# Reshaping a minibinder against structural protein P5

The target is structural protein P5 from Comamonadaceae, or possibly one domain of it: MLTLVPRGIRNHNPGNIVRSHIGWRGMADDQSADPHFVVFTEPYWGLRAMALLLRNYQAKHQLCTIDGIIRRWAESREGDACDYVREVADGLGISQHAFVCLDAVTLPQVMRTIVGRENGMQPYPDALITRAVSVF

The starting binder has 77 residues: SPEEDLAEMERLLRELERLFATVRESEDEDLRFRREYVAGLIRILRQKIASGDILPEQAFRMMRSGIEELRALRRMQ

Predicted structure:
């Protein structure tokens, strides 16, 4: 009865992170539930992987704006990257070209918008997302 | 004043860099990602402070975020 649950929610991978050489903490032992995307054991791990990737894009590619960060995030995804960028910036209430830091205040807001766009819903409590972005 | 802000930004950047030097690379991939995030913040801050393309409050926020991250990483080593 999970066929009505969005794929990313079902996989505990609300960012729809594609399987790769990276060994994510919290990956399920059995990845057969999805041939393409990572399957996590709990939503915390999928949210945490999303937070780490987004911060890494900012740091590694020296991306300072929602426009830059989200275009990099959207590279492997279907749809119009411009719409994606606009939606995330609107969720923050800032220009997509304004300077942004993915800190403990901003990163959860970015993630909520991404989860909503990737899955058509954002089912996670604020506390779970906050915990996933915290250092501990 | 602008002169006071610049001096404080430079002081905090030096503190951030000093603290970064005390955090070793880890074999743990999570800790490696987190350390690389701060390395990237330092690179951004150096560039943007030098070019004047960052507001002081934005720079201070990034520096405080980086320092807090490094303090947490240090507690784990």
């Amino acid at each position: 009865m999970l066929t009505l649950v969005p794929r990313g929610i079902r996989n505990h991978n609300p960012g729809n992170i594609v399987r790769s050489h990276i060994g994510w903490r919290g990956m399920a032992d059995d990845q057969s539930a999805d041939p393409h995307f990572v399957v996590f054991t709990e939503p915390y791990w999928g949210l945490r992987a999303m937070a780490l990737l987004l911060r890494n894009y900012q740091a590694k590619h020296q991306l300072c704006t929602i426009d830059g960060i989200i275009r990099r995030w959207a590279e492997s995804r279907e749809g119009d990257a411009c719409d994606y960028v606009r939606e995330v910036a609107d969720g923050l209430g800032i220009s997509q070209h304004a300077f942004v830091c993915l800190d403990a205040v901003t990163l959860p807001q970015v993630m909520r918008t991404i989860v909503g766009r990737e899955n058509g819903m954002q089912p996670y409590p604020d506390a779970l997302i906050t915990r996933a972005v915290s250092v501990f | 004043s602008p002169e006071e802000d610049l001096a404080e930004m430079e002081r905090l950047l030096r503190e951030l860099e000093r603290l970064f030097a005390t955090v070793r690379e880890s074999e743990d991939e999570d800790l490696r990602f987190r350390r690389e995030y701060v390395a990237g913040l330092i690179r951004i801050l150096r560039q943007k402070i030098a070019s004047g393309d960052i507001l002081p409050e934005q720079a201070f926020r990034m520096m405080r975020s980086g320092i807090e991250e490094l303090r947490a990483l240090r507690r784990m080593q």

The binder meets P5 mainly through its second and third helices. Helix 2 runs from the target's Trp24, Arg25 and Arg48, across Leu52, Arg55 and Asn56, to the loop holding Gln62 and Cys64. Helix 3 covers the target's Phe99, Cys101 and Asp103 and reaches its terminal Val135 and Phe136.

Every structure and every effect on binding here is computed, not measured. Each trial makes substitutions in the best design so far, called the template, and is judged against it.

## The face of helix 2

Trial 1 puts histidine in place of Phe33 and asparagine in place of Tyr37. Provided both are present, the binder's hold is predicted to loosen. In the template, Phe33 rests against the target's Trp24, Leu52 and Asn56, and Tyr37 against its Arg55. The variant cannot be placed reliably, so lost aromatic packing is only a likely explanation.

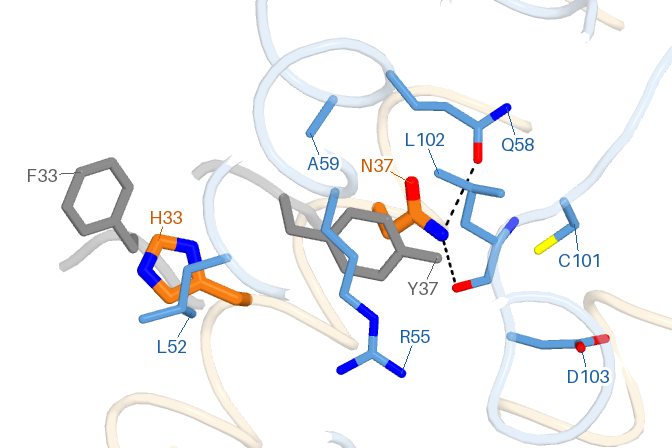
Histidine in place of Phe33 and asparagine in place of Tyr37, with old side chains gray, new ones orange, and target residues, including Leu52 and Arg55, blue. In every panel, a dashed line is a polar contact in that particular model; the text follows the consensus of the predictions, so the two can differ.

Trial 2 has alanine in place of Tyr37 and lysine in place of Arg43. The thing to know about this pair is that it weakens the modelled interaction. No dependable pose emerges. Arg43 only grazes the target's Ala59, Lys60 and Gln62, so I suspect the missing ring more than the conservative swap.

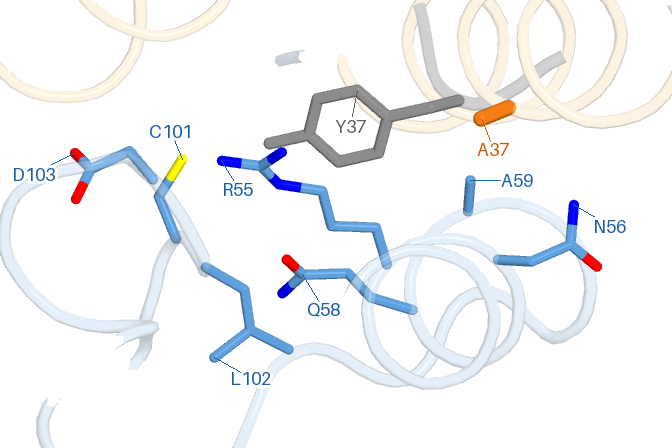
Alanine in place of Tyr37, near target Arg55 and Asn56.

Here is the call for trial 3, valine in place of Gly40 and alanine in place of Lys48: predicted binding is down. The original residues just brush the target's Ala59 and Cys64, respectively. A branched side chain may not fit where glycine sits, though the variant's placement is too uncertain to show a clash.

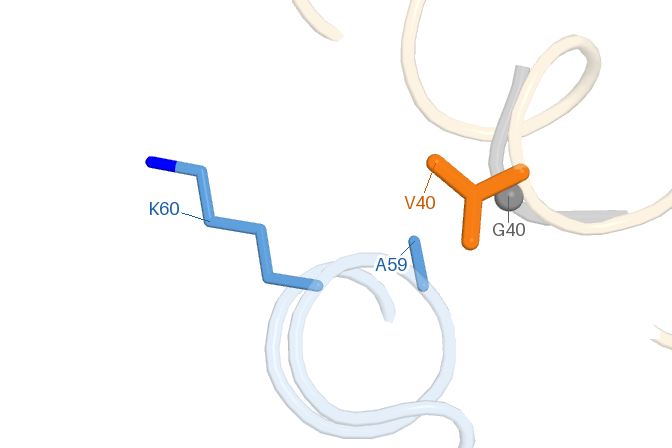
Valine in place of Gly40, near target Ala59 and Lys60.

With asparagine in place of Ile44, in trial 4, the hold is expected to slacken. Isoleucine nestles against the target's Gln58, Gln62 and Cys64. Asparagine is similar in size but polar, so this spot probably favors a hydrophobic side chain, although the new contacts are unresolved.

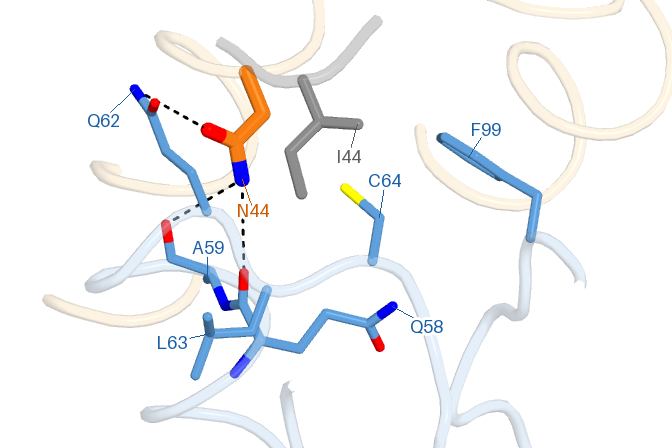
Asparagine in place of Ile44, near target Gln58, Gln62 and Cys64.

Trial 5 puts glutamate in place of Tyr37, which weakens the predicted interaction. An acid beside the target's Arg55 might have made a salt bridge, yet no convincing complex forms. Since this substitution comes alone, it suggests that a ring lying along the arginine is worth more than an opposite charge.

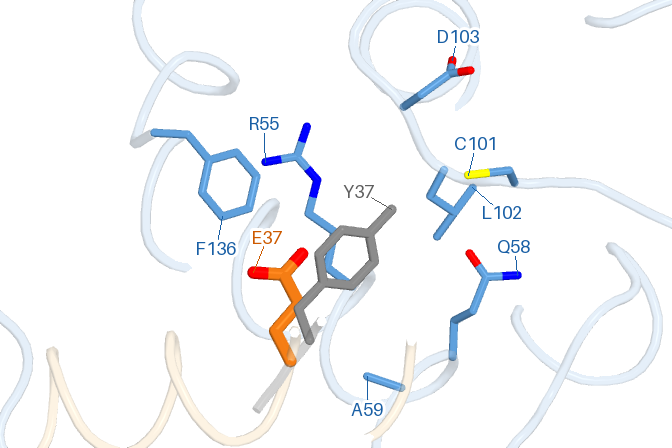
Glutamate in place of Tyr37, near target Arg55 and Asp103.

For trial 6, alanine in place of Asp30 and lysine in place of Tyr37, computed binding is down. Alanine cannot keep the aspartate's salt bridges to the target's Arg25 and Arg48, and lysine would bring like charge toward its Arg55. Either could matter, and there is no trustworthy pose to inspect.

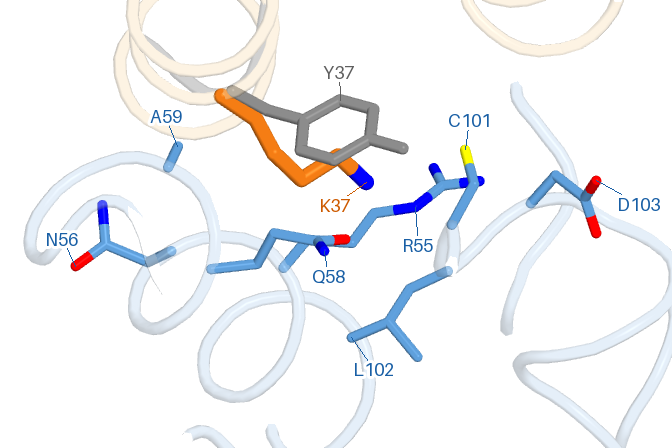
Lysine in place of Tyr37, overlaid on the template's pose near target Arg55.

Trial 7 brings leucine in place of both Gly40 and Arg43. With these present, the modelled hold loosens. The old residues make only glancing contact around the target's Ala59, and the leucines find no settled arrangement. Crowding at position 40 would fit both this result and the valine one.

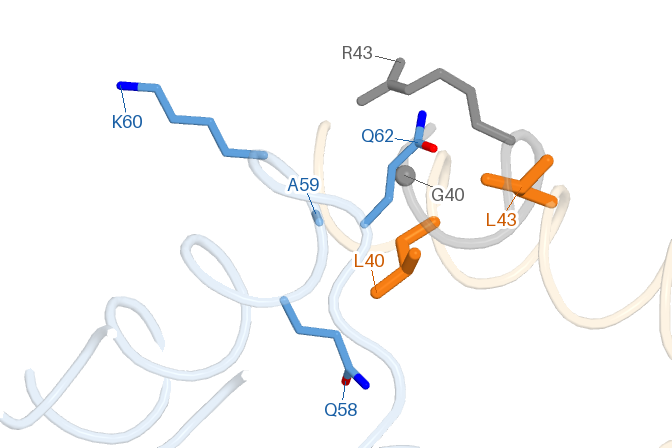
Leucines in place of Gly40 and Arg43, near target Ala59, Lys60 and Gln62.

## Across helices 2 and 3

The thing to know about trial 8, glutamine in place of Met76, is that it leaves the predicted interaction about where it was. Methionine leans on the target's Phe136. That contact may be dispensable, but the variant's pose is doubtful, and the template keeps methionine.

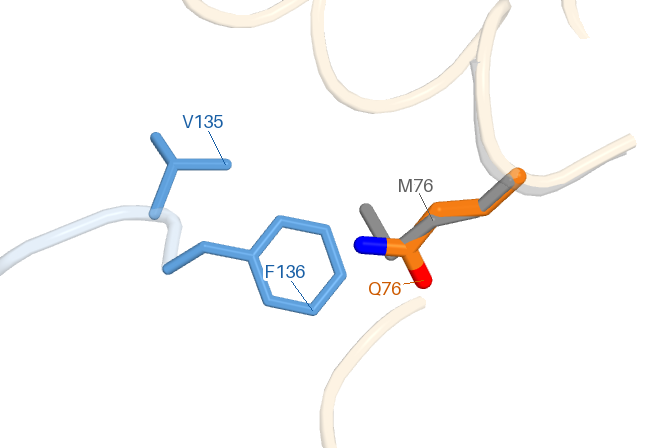
Glutamine in place of Met76, overlaid on the template's pose near target Val135 and Phe136.

Trial 9 combines asparagine in place of Tyr37 with glutamate in place of the binder's Gln58, and the prediction is that binding is down. The substitutions disturb residues that lie against the target's Arg55 and Phe99, respectively. Without a reliable pose, I can only note that losing the tyrosine might be enough.

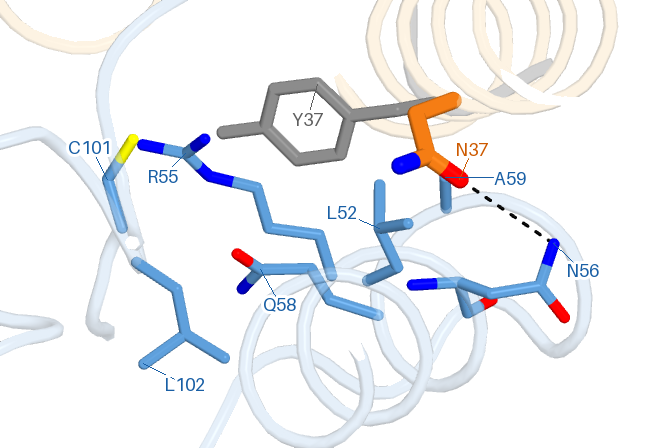
Asparagine in place of Tyr37, near target Leu52, Arg55 and Asn56.

Given asparagine in place of Asp30 and alanine in place of Arg43, in trial 10, the grip is expected to stay much the same. Asn30 trades packing and salt bridges with the target's Arg25 and Arg48 for a hydrogen bond to Arg48, while Ala43 skims target Gln62. Binder Arg34 gains contact with target Phe136, perhaps compensating. Neither substitution is kept.

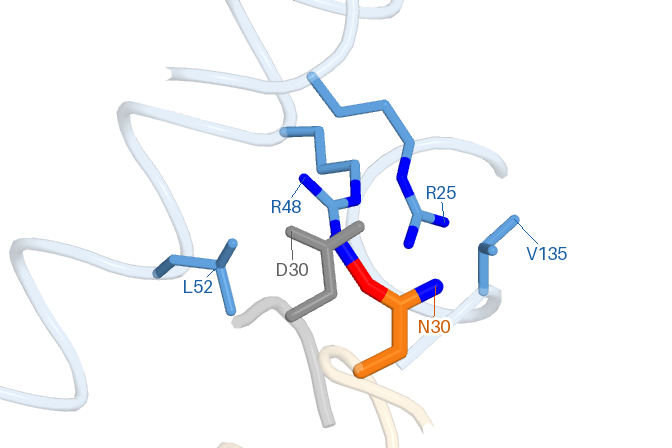
Asparagine in place of Asp30, near target Arg25 and Arg48.

Trial 11, histidine in place of Arg61, leaves the computed interaction essentially alone. The salt bridge to target Asp103 becomes a hydrogen bond, so a polar partner may suffice. Binder Arg43 gains a hydrogen bond to the backbone of target Ala59, while Asp30 and Met62 lose packing against target Arg25 and Phe99, respectively. The template stands.

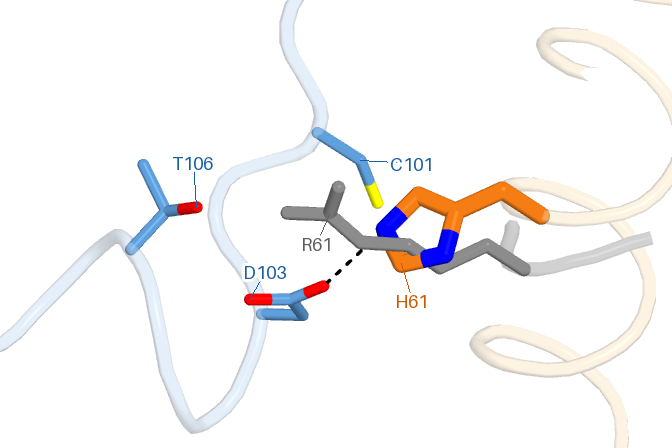
Histidine in place of Arg61, near target Asp103 and Thr106.

The call for trial 12, valine in place of Gly40 and leucine in place of Met76, is that predicted binding falls. The variant has no well-defined position on the target. Since position 76, beside target Phe136, tolerates glutamine, suspicion returns to added bulk opposite target Ala59, though Gly40 has not been changed alone.

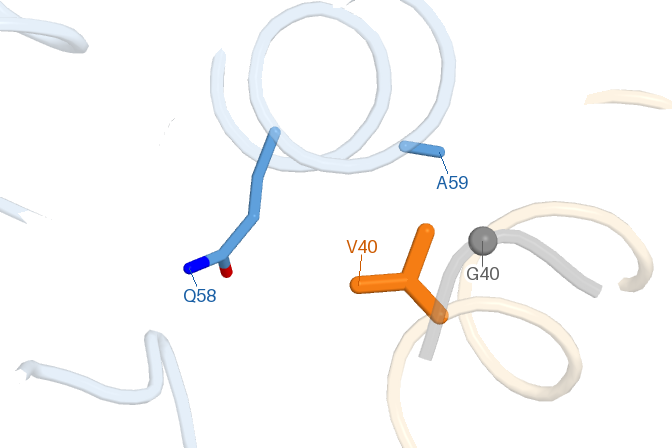
Valine in place of Gly40, near target Gln58 and Ala59.

## The start and middle of helix 2

Trial 13 puts methionine in place of Glu29. Provided it is present, the hold is predicted to tighten greatly. Glutamate hardly reaches the target's Ile22, whereas methionine settles against Ile22 and Gly23. A flexible, nonpolar side chain plausibly covers this hydrophobic edge without the cost of burying a charge. Binder Asp30 also gains packing against target Leu52, and Arg34 against target Phe136. This variant becomes the template.

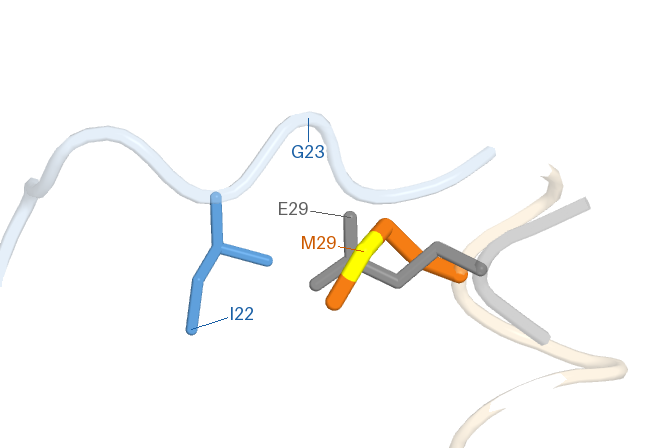
Methionine in place of Glu29, near target Ile22 and Gly23.

What matters about trial 14, glutamate in place of Asp30 and asparagine in place of Glu36, is that it strengthens the modelled interaction. In the current template, Asp30 makes a salt bridge only to target Arg48. The longer glutamate bridges to Arg25 as well and lies along Arg48, while Asn36 stays marginal, near target Ala59. Binder Met29 adds contact with target Trp24, and Arg61 with target Asp103. Extra reach is an attractive explanation, but the substitutions are not separated, and both are carried forward.

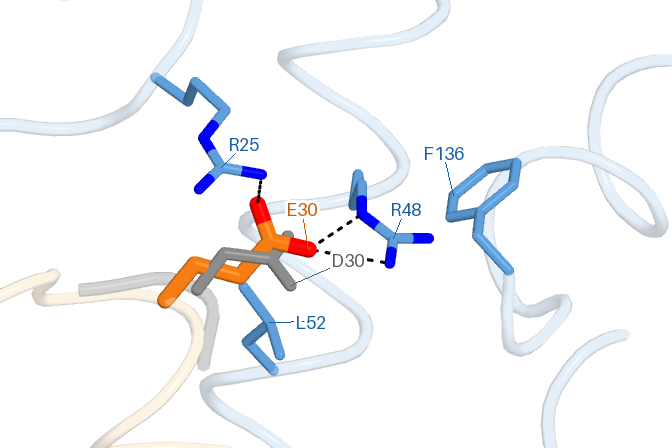
Glutamate in place of Asp30, near target Arg25, Arg48 and Leu52.

Here is the call for trial 15, glutamate in place of Met29 and phenylalanine in place of Tyr37: computed binding is sharply down. Glu29 still meets target Ile22 but not Trp24. Phe37 stays against target Arg55 but lacks the hydroxyl with which this template's tyrosine hydrogen-bonds to the backbone of target Leu102. Binder Glu69 also loses its salt bridge to that arginine. Trial 13 suggests that giving up methionine is costly, so the hydroxyl's own worth remains unclear.

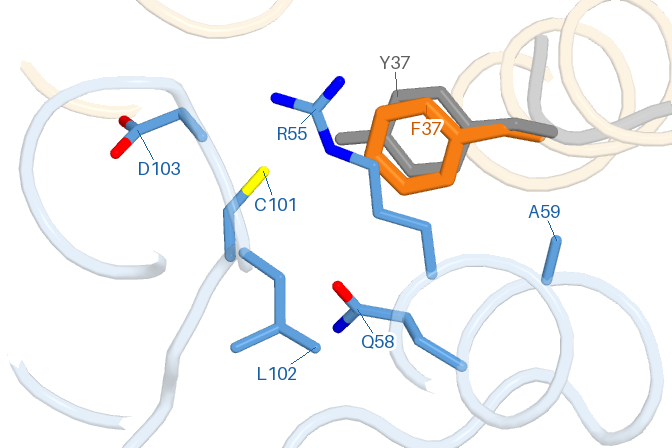
Phenylalanine in place of Tyr37, near target Arg55 and Leu102.

## Around the target's C-terminus

With asparagine in place of Tyr37 and arginine in place of Ala72, in trial 16, the hold is expected to loosen markedly. Asn37 gives up the bond to target Leu102 for hydrogen bonds to the target's Asn56 and the backbone of its Leu52 and Phe136. Arg72 bonds to the backbone of target Ser134, replacing alanine's packing against Val135. Meanwhile, binder Met29 loses its contact with target Ile22 and Trp24. I read this as a rearrangement in which new polar contacts fail to repay lost packing.

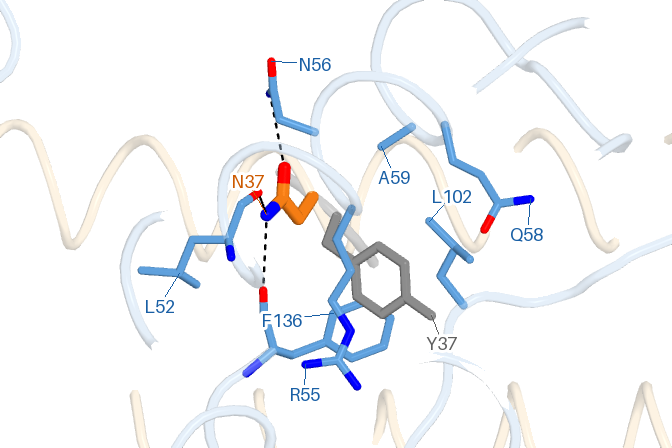
Asparagine in place of Tyr37, near target Leu52, Asn56 and Phe136.

Trial 17 has alanine in place of the binder's Glu25 and tyrosine in place of Arg75, a pair that strengthens the predicted interaction. Arginine only skirts target Phe136, while tyrosine rests against it, as suits neighboring aromatic rings. Binder Ala72 joins that contact, and Arg34 gains a hydrogen bond to the backbone of target Val135. Position 25 has no lasting contact before or after, so contacts cannot explain any part it plays. Both substitutions enter the template.

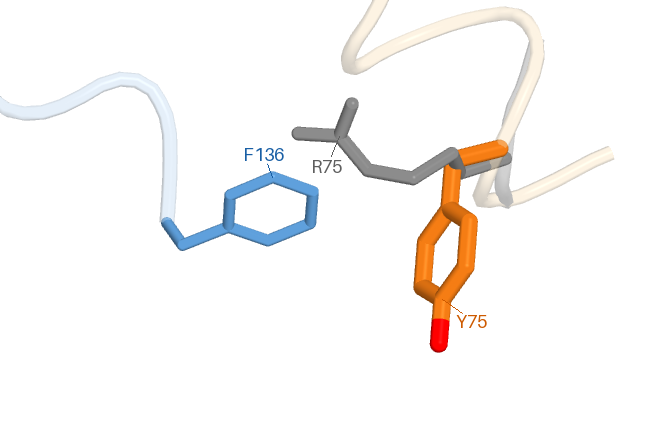
Tyrosine in place of Arg75, near target Phe136.

Trial 18 repeats asparagine in place of Tyr37 and arginine in place of Ala72 on this template, and predicted binding is far down. The new residues make the same hydrogen bonds as in trial 16, while alanine's packing against target Val135 and Phe136 disappears. Binder Arg34 and Arg61 lose their hydrogen bonds to target Val135 and Thr106, respectively. Fresh contacts around target Ile22 and Trp24 apparently do not compensate.

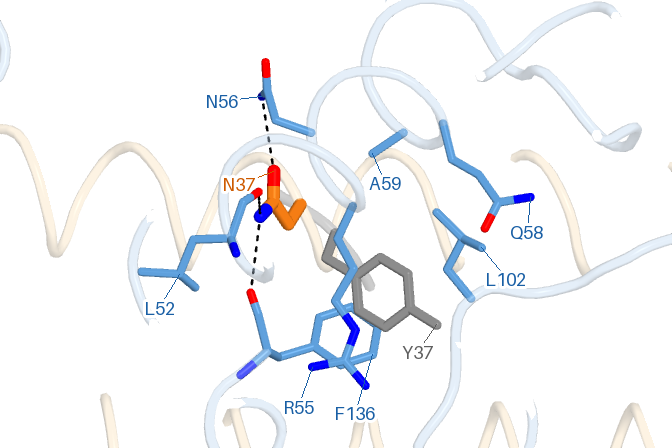
Asparagine in place of Tyr37, near target Arg55, Leu102 and Phe136.

## The whole interface

The best design comes from trial 17 and carries Ala25, Met29, Glu30, Asn36 and Tyr75. Its interface is confidently modelled, and it is predicted to bind far better than the starting design.

Its sequence is: SPEEDLAEMERLLRELERLFATVRASEDMELRFRRNYVAGLIRILRQKIASGDILPEQAFRMMRSGIEELRALRYMQ

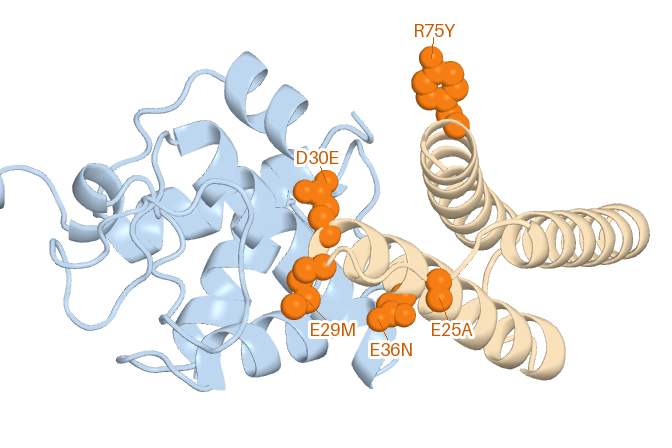
The final complex, with the target pale blue, the binder pale orange, and side chains that differ from the start as orange spheres.

The predictions favor a binder with an aromatic center and nonpolar cover at both ends of the site. Single substitutions give the clearest case for Met29 against target Ile22, Tyr37 along target Arg55, and hydrophobic Ile44 beside target Cys64. Paired substitutions suggest keeping Phe33 against target Trp24 and Leu52, a long acid at position 30 for target Arg25 and Arg48, and an aromatic ring at position 75 for target Phe136.

Binder positions 43, 61 and 76 appear more forgiving. The predictions argue against replacing Tyr37, placing an acid at position 29 or making position 44 polar and, less certainly, against adding bulk at Gly40 or Ala72, where small residues seem to let the helices lie close to the target.